# Substitutions in a minibinder against a Curtobacterium DUF1877 family protein

The target was a DUF1877 family protein from Curtobacterium.

Target sequence: MFINTTNSEREAQLTADFRPIKDQIRRMLGLLDGQSDGRFAYAIWWLPDDAGWPDAPDYEAGEYDLNYLQAGGTAERMGVDLQIADGRQMRHFIVGRDHDIDELLTDSVTVAGTEHARHPAEVFDADEATELFFHYYEHRGTVPDGYVLRPLDLS

Starting binder sequence: SPKAKRALVGFLDQFLLEYDLPKTKAFKALLKEAGDKVDAAEVGELDAIRDDFIEQFLAIYADDLSEEAAEAVQERIEEYFEELKIMLQ

The predicted pose of the binder on its target:
């Protein structure tokens, strides 16, 4: 099952009950303004089907593996992070179009009022980010072929 | 029907997320009551259930909703009830 969240720590199960999933994602990404007192992050979390949502435990307590796709930035310029957790190890990646991940980071996105360095290929508008998020929803927490994952150490 | 009740819950949870609104105790109580009524309703009862639900929902969030957001949620609630009428026919 999937939930979606914002930087205000509000949450809802991601279902088609209100509108088609892709349109729901597009709307939420379209609200991003990058401001610390506004909307700077949106995430979809892949949880076990038996997680008991919406009464799921606080996942900050580590009860579930923290698998998510997260956008940070503005509707015009956002970065997309992929986190994969498997009970032992947590790996975090910056998603990008085809590029050399060892090049200099010459671009940026604004998240919570702060600039975060990115490759130009790692900067998306809400339309392309929606395709990434909808693929993640349809294909059980995966990223489409042809995208490159740049590892990031969050420790 | 239970499917109709779940759809109402899902739609409003997503609206609250979109408009950055908290799930208050009053909201949860209203949603339970409306969900039970919708689950048991015949098509001829739906307009009254809809109107009462809209009135109470807007009263709960009166201080938190702009006029524009209030109109948006009312339109979406009306659309939900129109879809429900089609489902029950």
């Amino acid at each position: 099952m999937f939930i979606n969240t914002t930087n205000s720590e509000r949450e809802a199960q991601l279902t088609a009950d209100f509108r088609p999933i892709k349109d729901q994602i597009r709307r939420m990404l379209g609200l991003l303004d990058g401001q610390s007192d506004g909307r700077f992050a949106y995430a979809i979390w892949w949880l076990p089907d038996d997680a008991g949502w919406p009464d799921a435990p606080d996942y900050e307590a580590g009860e579930y593996d923290l698998n998510y796709l997260q956008a940070g930035g503005t509707a015009e310029r956002m970065g997309v992070d992929l986190q994969i957790a498997d009970g032992r190890q947590m790996r975090h990646f910056i998603v990008g179009r085809d590029h050399d991940i060892d090049e200099l980071l010459t671009d940026s996105v604004t998240v919570a009022g702060t600039e975060h360095a990115r490759h130009p290929a790692e900067v998306f508008d809400a339309d392309e980010a929606t395709e990434l998020f909808f693929h993640y929803y349809e294909h059980r927490g995966t990223v489409p072929d042809g995208y490159v994952l740049r590892p990031l150490d969050l420790s | 029907s239970p499917k109709a009740k779940r759809a109402l819950v899902g739609f409003l949870d997503q609206f609250l997320l979109e408009y950055d609104l908290p799930k208050t105790k009053a909201f949860k109580a209203l949603l339970k009551e409306a969900g039970d009524k919708v689950d048991a309703a015949e098509v001829g009862e739906l307009d009254a259930i809809r109107d009462d639900f809209i009135e109470q929902f807007l009263a709960i969030y009166a201080d938190d909703l702009s006029e524009e957001a209030a109109e948006a949620v009312q339109e979406r609630i009306e659309e939900y009830f129109e879809e429900l009428k089609i489902m029950l026919q």

Nothing was measured experimentally; all structures and effects on binding were predicted by a model.

## p.Asp20Pro

The first candidate placed proline at binder Asp20, a loop residue that had hydrogen-bonded to target Ser8 and held target Arg10 through a salt bridge and a backbone hydrogen bond. By the model's reckoning, it was a far weaker binder than the parent (the best design so far), which was retained.

The candidate could not be placed reliably on the target. Proline lacks both a charge and a backbone amide hydrogen, and its ring may also have distorted the loop.

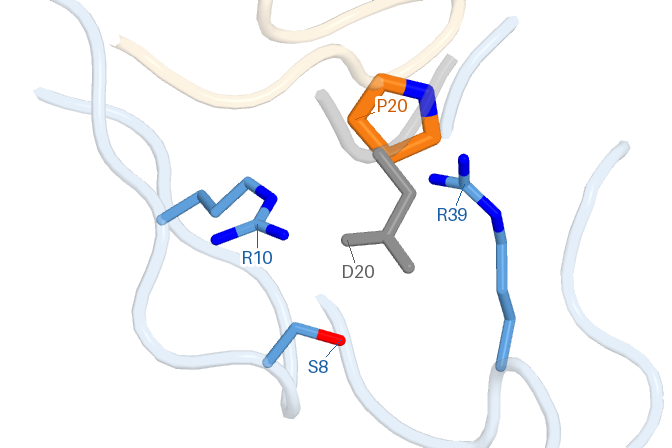
p.Asp20Pro laid onto the parent's pose, with the old side chain gray, the new one orange, and target Ser8, Arg10 and Arg39 blue. Each close-up shows one of several predicted models, with close polar atoms joined by dashes; a bond that most other predictions lack is treated as absent in the text.

## p.Phe11Asp

Binder Phe11, in helix 1, lay against target Asp17 and Phe18. In this binder, replacing it with aspartate did not appreciably alter predicted binding, and the substitution was not kept.

Asp11 still touched target Phe18 and formed a salt bridge with target Arg19. The new charge pair may have offset the loss of aromatic packing.

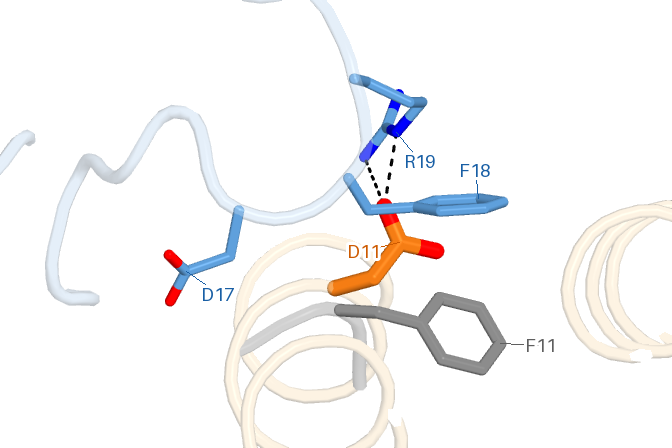
p.Phe11Asp with target Asp17, Phe18 and Arg19.

## p.Asp20Ala

Alanine replaced binder Asp20, the loop partner of target Ser8 and Arg10. The binder bearing p.Asp20Ala was predicted to engage the target less tightly than the parent and was set aside.

Ala20 rested against target Arg10 and preserved the backbone hydrogen bond, but the salt bridge and the bond to target Ser8 were gone. This suggested that the carboxylate mattered, and that proline had carried an additional backbone penalty.

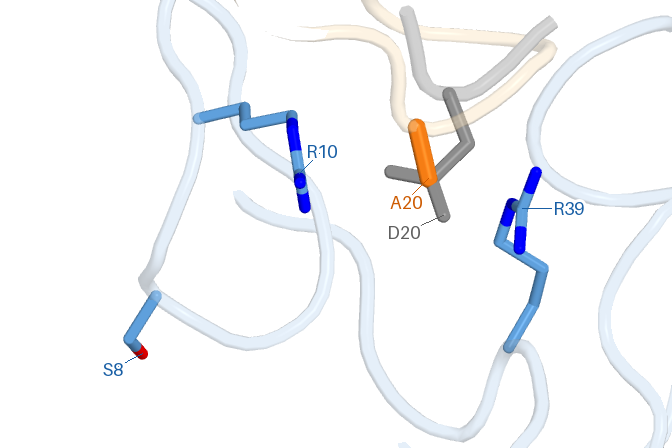
p.Asp20Ala with target Ser8, Arg10 and Arg39.

## p.Gln14Thr

Threonine replaced binder Gln14, a helix 1 residue that had hydrogen-bonded to target Asn4 and Gln24 and lain against target Phe18 and Gln24. The net result was improved predicted binding, and this candidate became the parent.

Thr14 touched only target Phe18. Elsewhere, binder Arg6, Ala7 and Leu17 gained contact with target Asp17, Phe18 and Thr5, respectively. The same additions had accompanied the unfavorable p.Asp20Ala, so the contacts did not readily explain the gain.

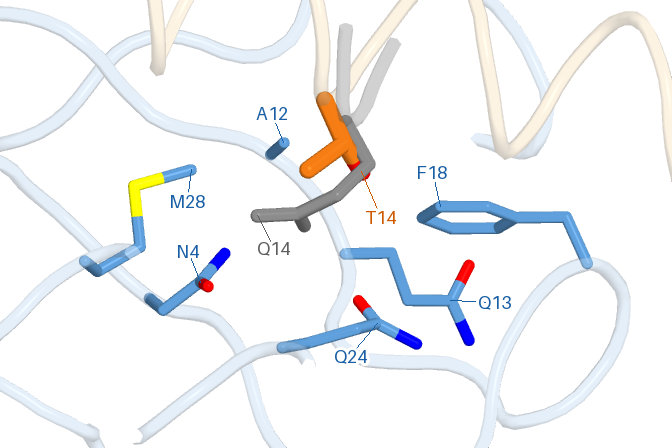
p.Gln14Thr with target residues including Asn4, Phe18 and Gln24.

## p.Tyr80Gln

Binder Tyr80, in helix 4, leaned on target Phe18 and Arg19. Following its replacement by glutamine, the binder was expected to bind about as strongly as before, and the parent was unchanged.

Gln80 hydrogen-bonded to target Arg19, while binder Glu83 lost its salt bridge to that residue. The polar contact gained may have roughly balanced the interactions given up.

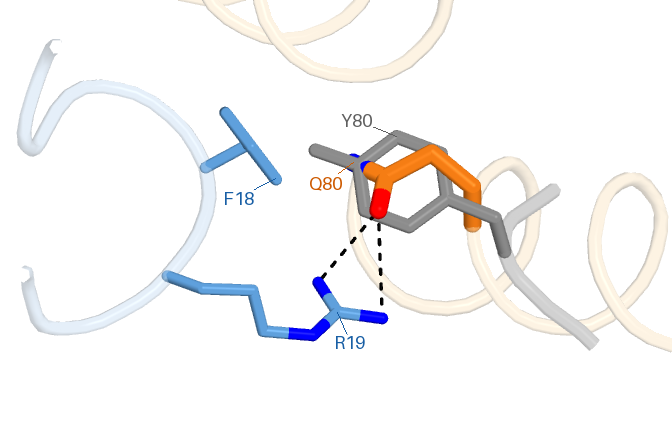
p.Tyr80Gln with target Phe18 and Arg19.

## p.Arg76Glu + p.Tyr80Gln

This candidate combined two helix 4 substitutions. Binder Arg76 had sat near the like-charged target Arg27, and binder Tyr80 against target Phe18 and Arg19. By the model's reckoning, the double variant was a stronger binder than the parent, and both substitutions were carried forward.

Glu76 formed a salt bridge with target Arg27, whereas Gln80 only grazed target Phe18. Because p.Tyr80Gln alone had been neutral in the same parent, the gain probably came from turning repulsion into attraction at position 76.

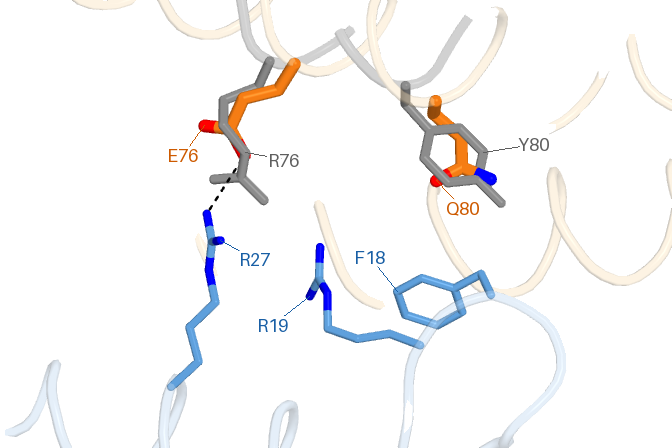
p.Arg76Glu + p.Tyr80Gln with target Phe18, Arg19 and Arg27.

## p.Arg6Lys

Binder Arg6, in helix 1, rested against target Asp17. In this binder, a change to lysine left predicted binding essentially unaltered and was not adopted.

Lys6 made the same contact, as was plausible for another long, flexible, positively charged side chain beside an acidic residue.

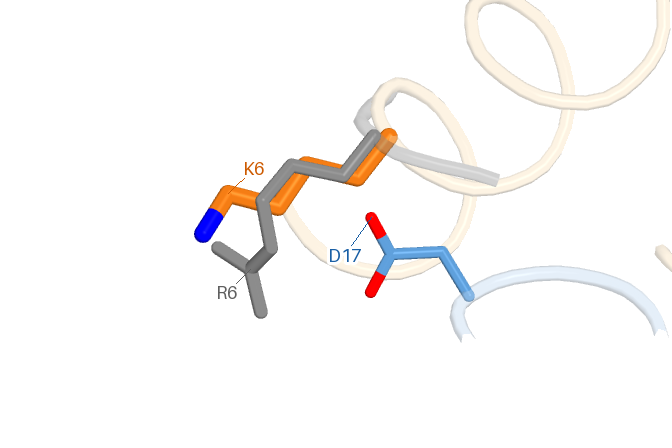
p.Arg6Lys with target Asp17.

## p.Glu76Asp in the Thr14 parent

Binder Glu76, the helix 4 salt-bridge partner of target Arg27, was shortened to aspartate. The binder bearing p.Glu76Asp was modelled as engaging the target about as tightly as the parent, and Glu76 stayed.

Asp76 scarcely reached target Arg27, and binder Glu18 lost contact with target Arg19 and Met28. In this background, avoiding a positive charge at position 76 may have mattered more than completing the salt bridge.

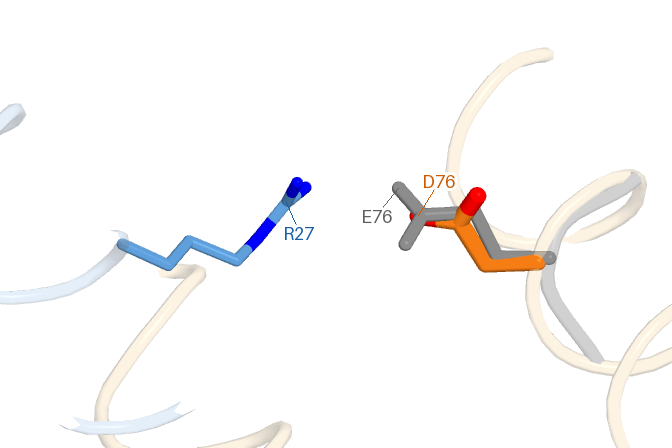
p.Glu76Asp with target Arg27.

## p.Thr14Gln

Binder Thr14, which touched target Phe18 from helix 1, was returned to the starting glutamine. The net effect was improved computed binding, and the reversion was carried forward.

Gln14 maintained that contact and recovered its hydrogen bond to target Asn4. That bond alone could not explain the result, since glutamine had also made it when threonine was preferred. The preference may have depended on the intervening changes at binder positions 76 and 80.

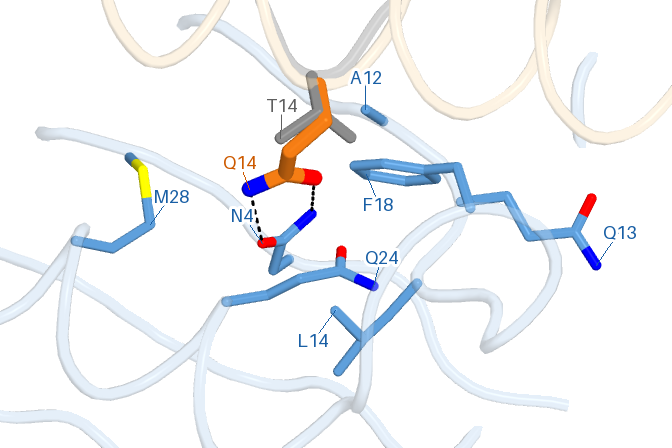
p.Thr14Gln with target residues including Asn4, Phe18, Gln24 and Met28.

## p.Leu17Lys

Binder Leu17, in helix 1, nestled among target Asn4, Thr6, Arg10, Glu11 and Met28, with a backbone hydrogen bond to target Arg39. Following its replacement by lysine, the binder was predicted to bind far more weakly, and leucine was retained.

No dependable bound structure emerged. A likely cause was the cost of burying a positive charge in a partly nonpolar site near target Arg10 and Arg39.

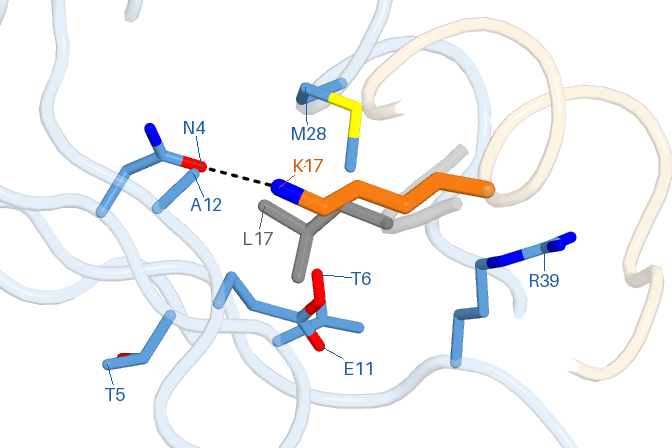
p.Leu17Lys with target residues including Asn4, Thr6, Met28 and Arg39.

## p.Arg6Leu

Leucine replaced binder Arg6, the helix 1 neighbor of target Asp17. By the model's reckoning, this variant was about as good a binder as the parent, which remained in place.

Leu6 still lay against target Asp17, suggesting that a positive charge was dispensable here and that an aliphatic side chain could serve.

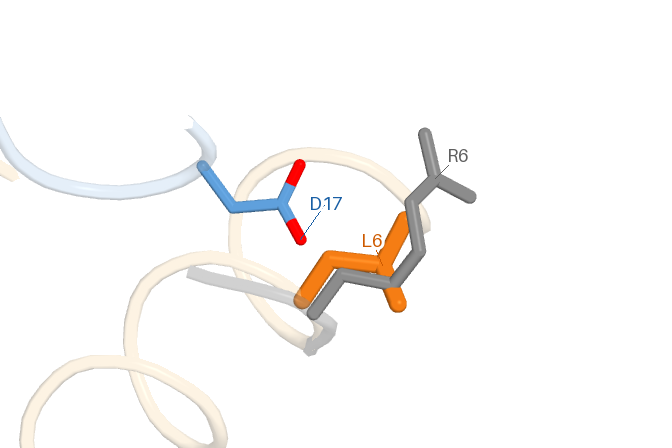
p.Arg6Leu with target Asp17.

## p.Arg6Tyr

Binder Arg6, in contact with target Asp17, was next changed to tyrosine. In this binder, the substitution reduced predicted binding and was dropped.

Tyr6 also touched target Asp17, so the contacts did not account for the loss. Since lysine and leucine were tolerated, the bulky, rigid ring may have been harder to accommodate.

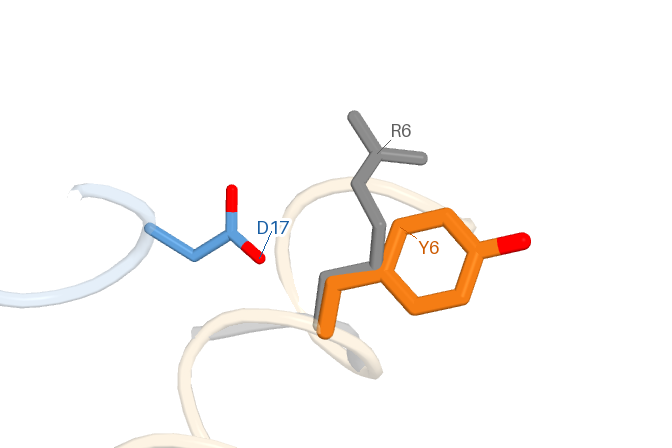
p.Arg6Tyr with target Asp17.

## p.Leu17Gln

Glutamine replaced binder Leu17, which had fitted between target Met28 and the target strand residues Asn4, Thr6, Arg10 and Glu11. The binder bearing p.Leu17Gln was expected to engage the target far less tightly than the parent and was discarded.

Gln17 hydrogen-bonded to the backbone of target Asn4 and Thr6 and still touched target Met28, while binder Pro22 lost contact with target Arg10. The new bonds probably failed to repay the cost of stripping water from an amide. Together with the lysine result, this pointed to a need for hydrophobic packing.

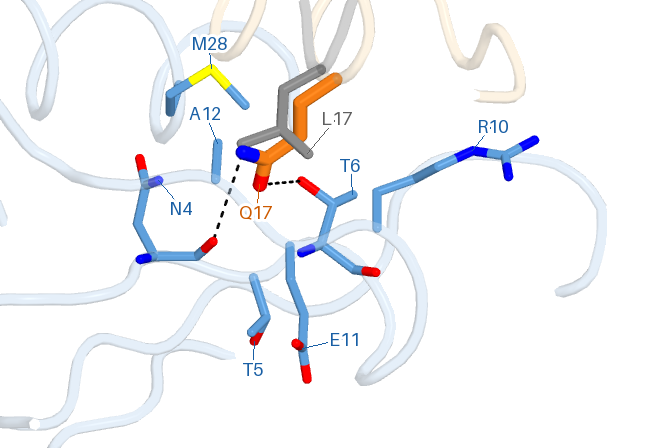
p.Leu17Gln with target residues including Asn4, Thr6, Arg10 and Met28.

## p.Glu18Tyr

Tyrosine replaced binder Glu18 in helix 1. The glutamate had formed salt bridges with target Arg19 and Arg27, lain against target Arg27 and Met28, and made a backbone hydrogen bond to target Arg39. The overall result was improved predicted binding, and this candidate became the parent.

Tyr18 gave up the salt bridges but kept the other contacts. Binder Asp13 and Leu17 now touched target Ala12, and binder Gln80 hydrogen-bonded to target Arg19. The ring may have covered target Met28 and the aliphatic stem of target Arg27 more effectively than glutamate had.

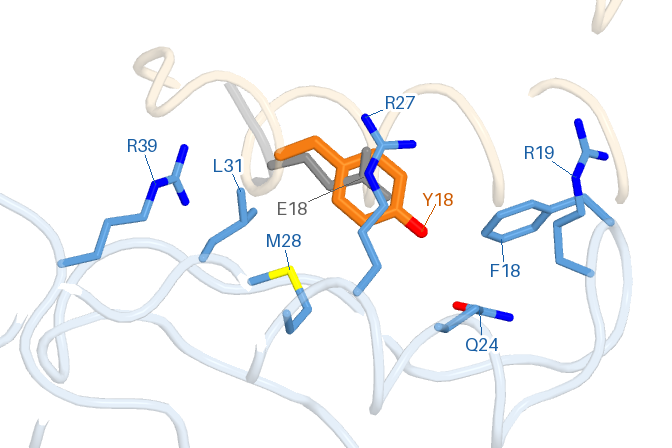
p.Glu18Tyr with target residues including Arg19, Arg27, Met28 and Arg39.

## p.Gln80Phe

Binder Gln80 hydrogen-bonded to target Arg19 from helix 4. Following its replacement by phenylalanine, computed binding was about as strong as before, and glutamine was kept.

Phe80 settled against target Phe18, and binder Glu83 regained its salt bridge with target Arg19. Aromatic packing and polar contact again appeared interchangeable at this position.

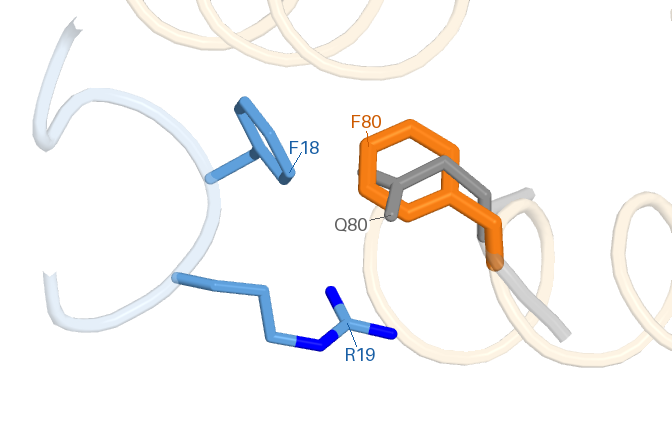
p.Gln80Phe with target Phe18 and Arg19.

## p.Glu76Asp in the Gln14, Tyr18 parent

Binder Glu76, still paired with target Arg27, was again shortened to aspartate. By the model's reckoning, this variant was a far weaker binder than the parent, and it was rejected.

Asp76 preserved the salt bridge, so the contacts left the large loss unexplained. The same substitution had been neutral alongside binder Thr14 and Glu18. With Gln14 and Tyr18 present, the shorter side chain may have reached its partner only at some cost to the overall fit.

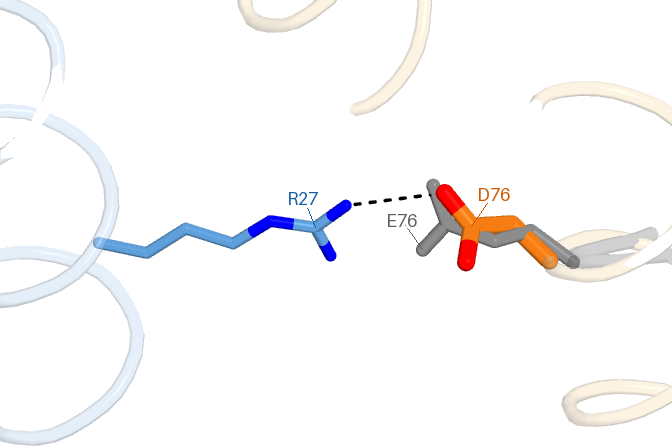
p.Glu76Asp with target Arg27.

## p.Glu18Tyr + p.Arg76Glu + p.Tyr80Gln

The best design carried these three substitutions, with position 14 back at its original glutamine. It was predicted to bind far better than the starting binder, and its interface was modelled with confidence.

Final binder sequence: SPKAKRALVGFLDQFLLYYDLPKTKAFKALLKEAGDKVDAAEVGELDAIRDDFIEQFLAIYADDLSEEAAEAVQEEIEEQFEELKIMLQ

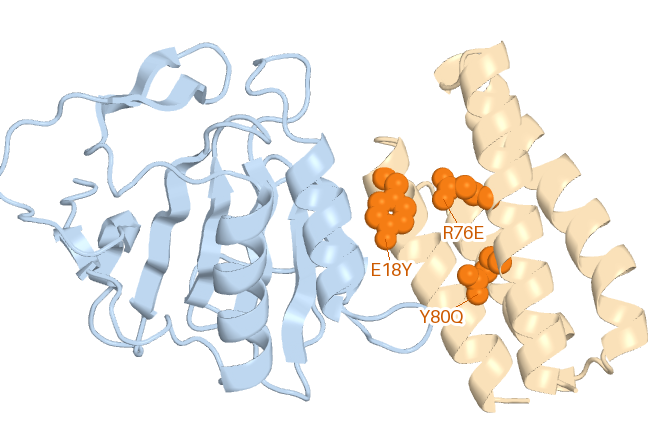
The whole final complex, with the target pale blue, the binder pale orange, and side chains that differ from the start as orange spheres.

The predictions favored an interface carried by binder helix 1 and the following loop, supported by helix 4. Position 17 called for a hydrophobic side chain, with leucine fitted between the target's strands and its Met28. Position 20 favored aspartate opposite target Arg10, and position 18 favored tyrosine over glutamate against target Arg27 and Met28. Position 76 suited an acid facing target Arg27, specifically glutamate in the final background. Once helix 4 had been changed, glutamine at position 14, bonded to target Asn4, was preferred to threonine.

Binder positions 6, 11 and 80, facing the target loop from Asp17 to Arg19, were more permissive, although tyrosine at 6 was disfavored. The predictions also argued against lysine or glutamine at binder position 17, alanine and especially proline at 20, and a positive charge at 76. Preferences at positions 14 and 76 shifted with the rest of the binder, so they would need rechecking in any new background.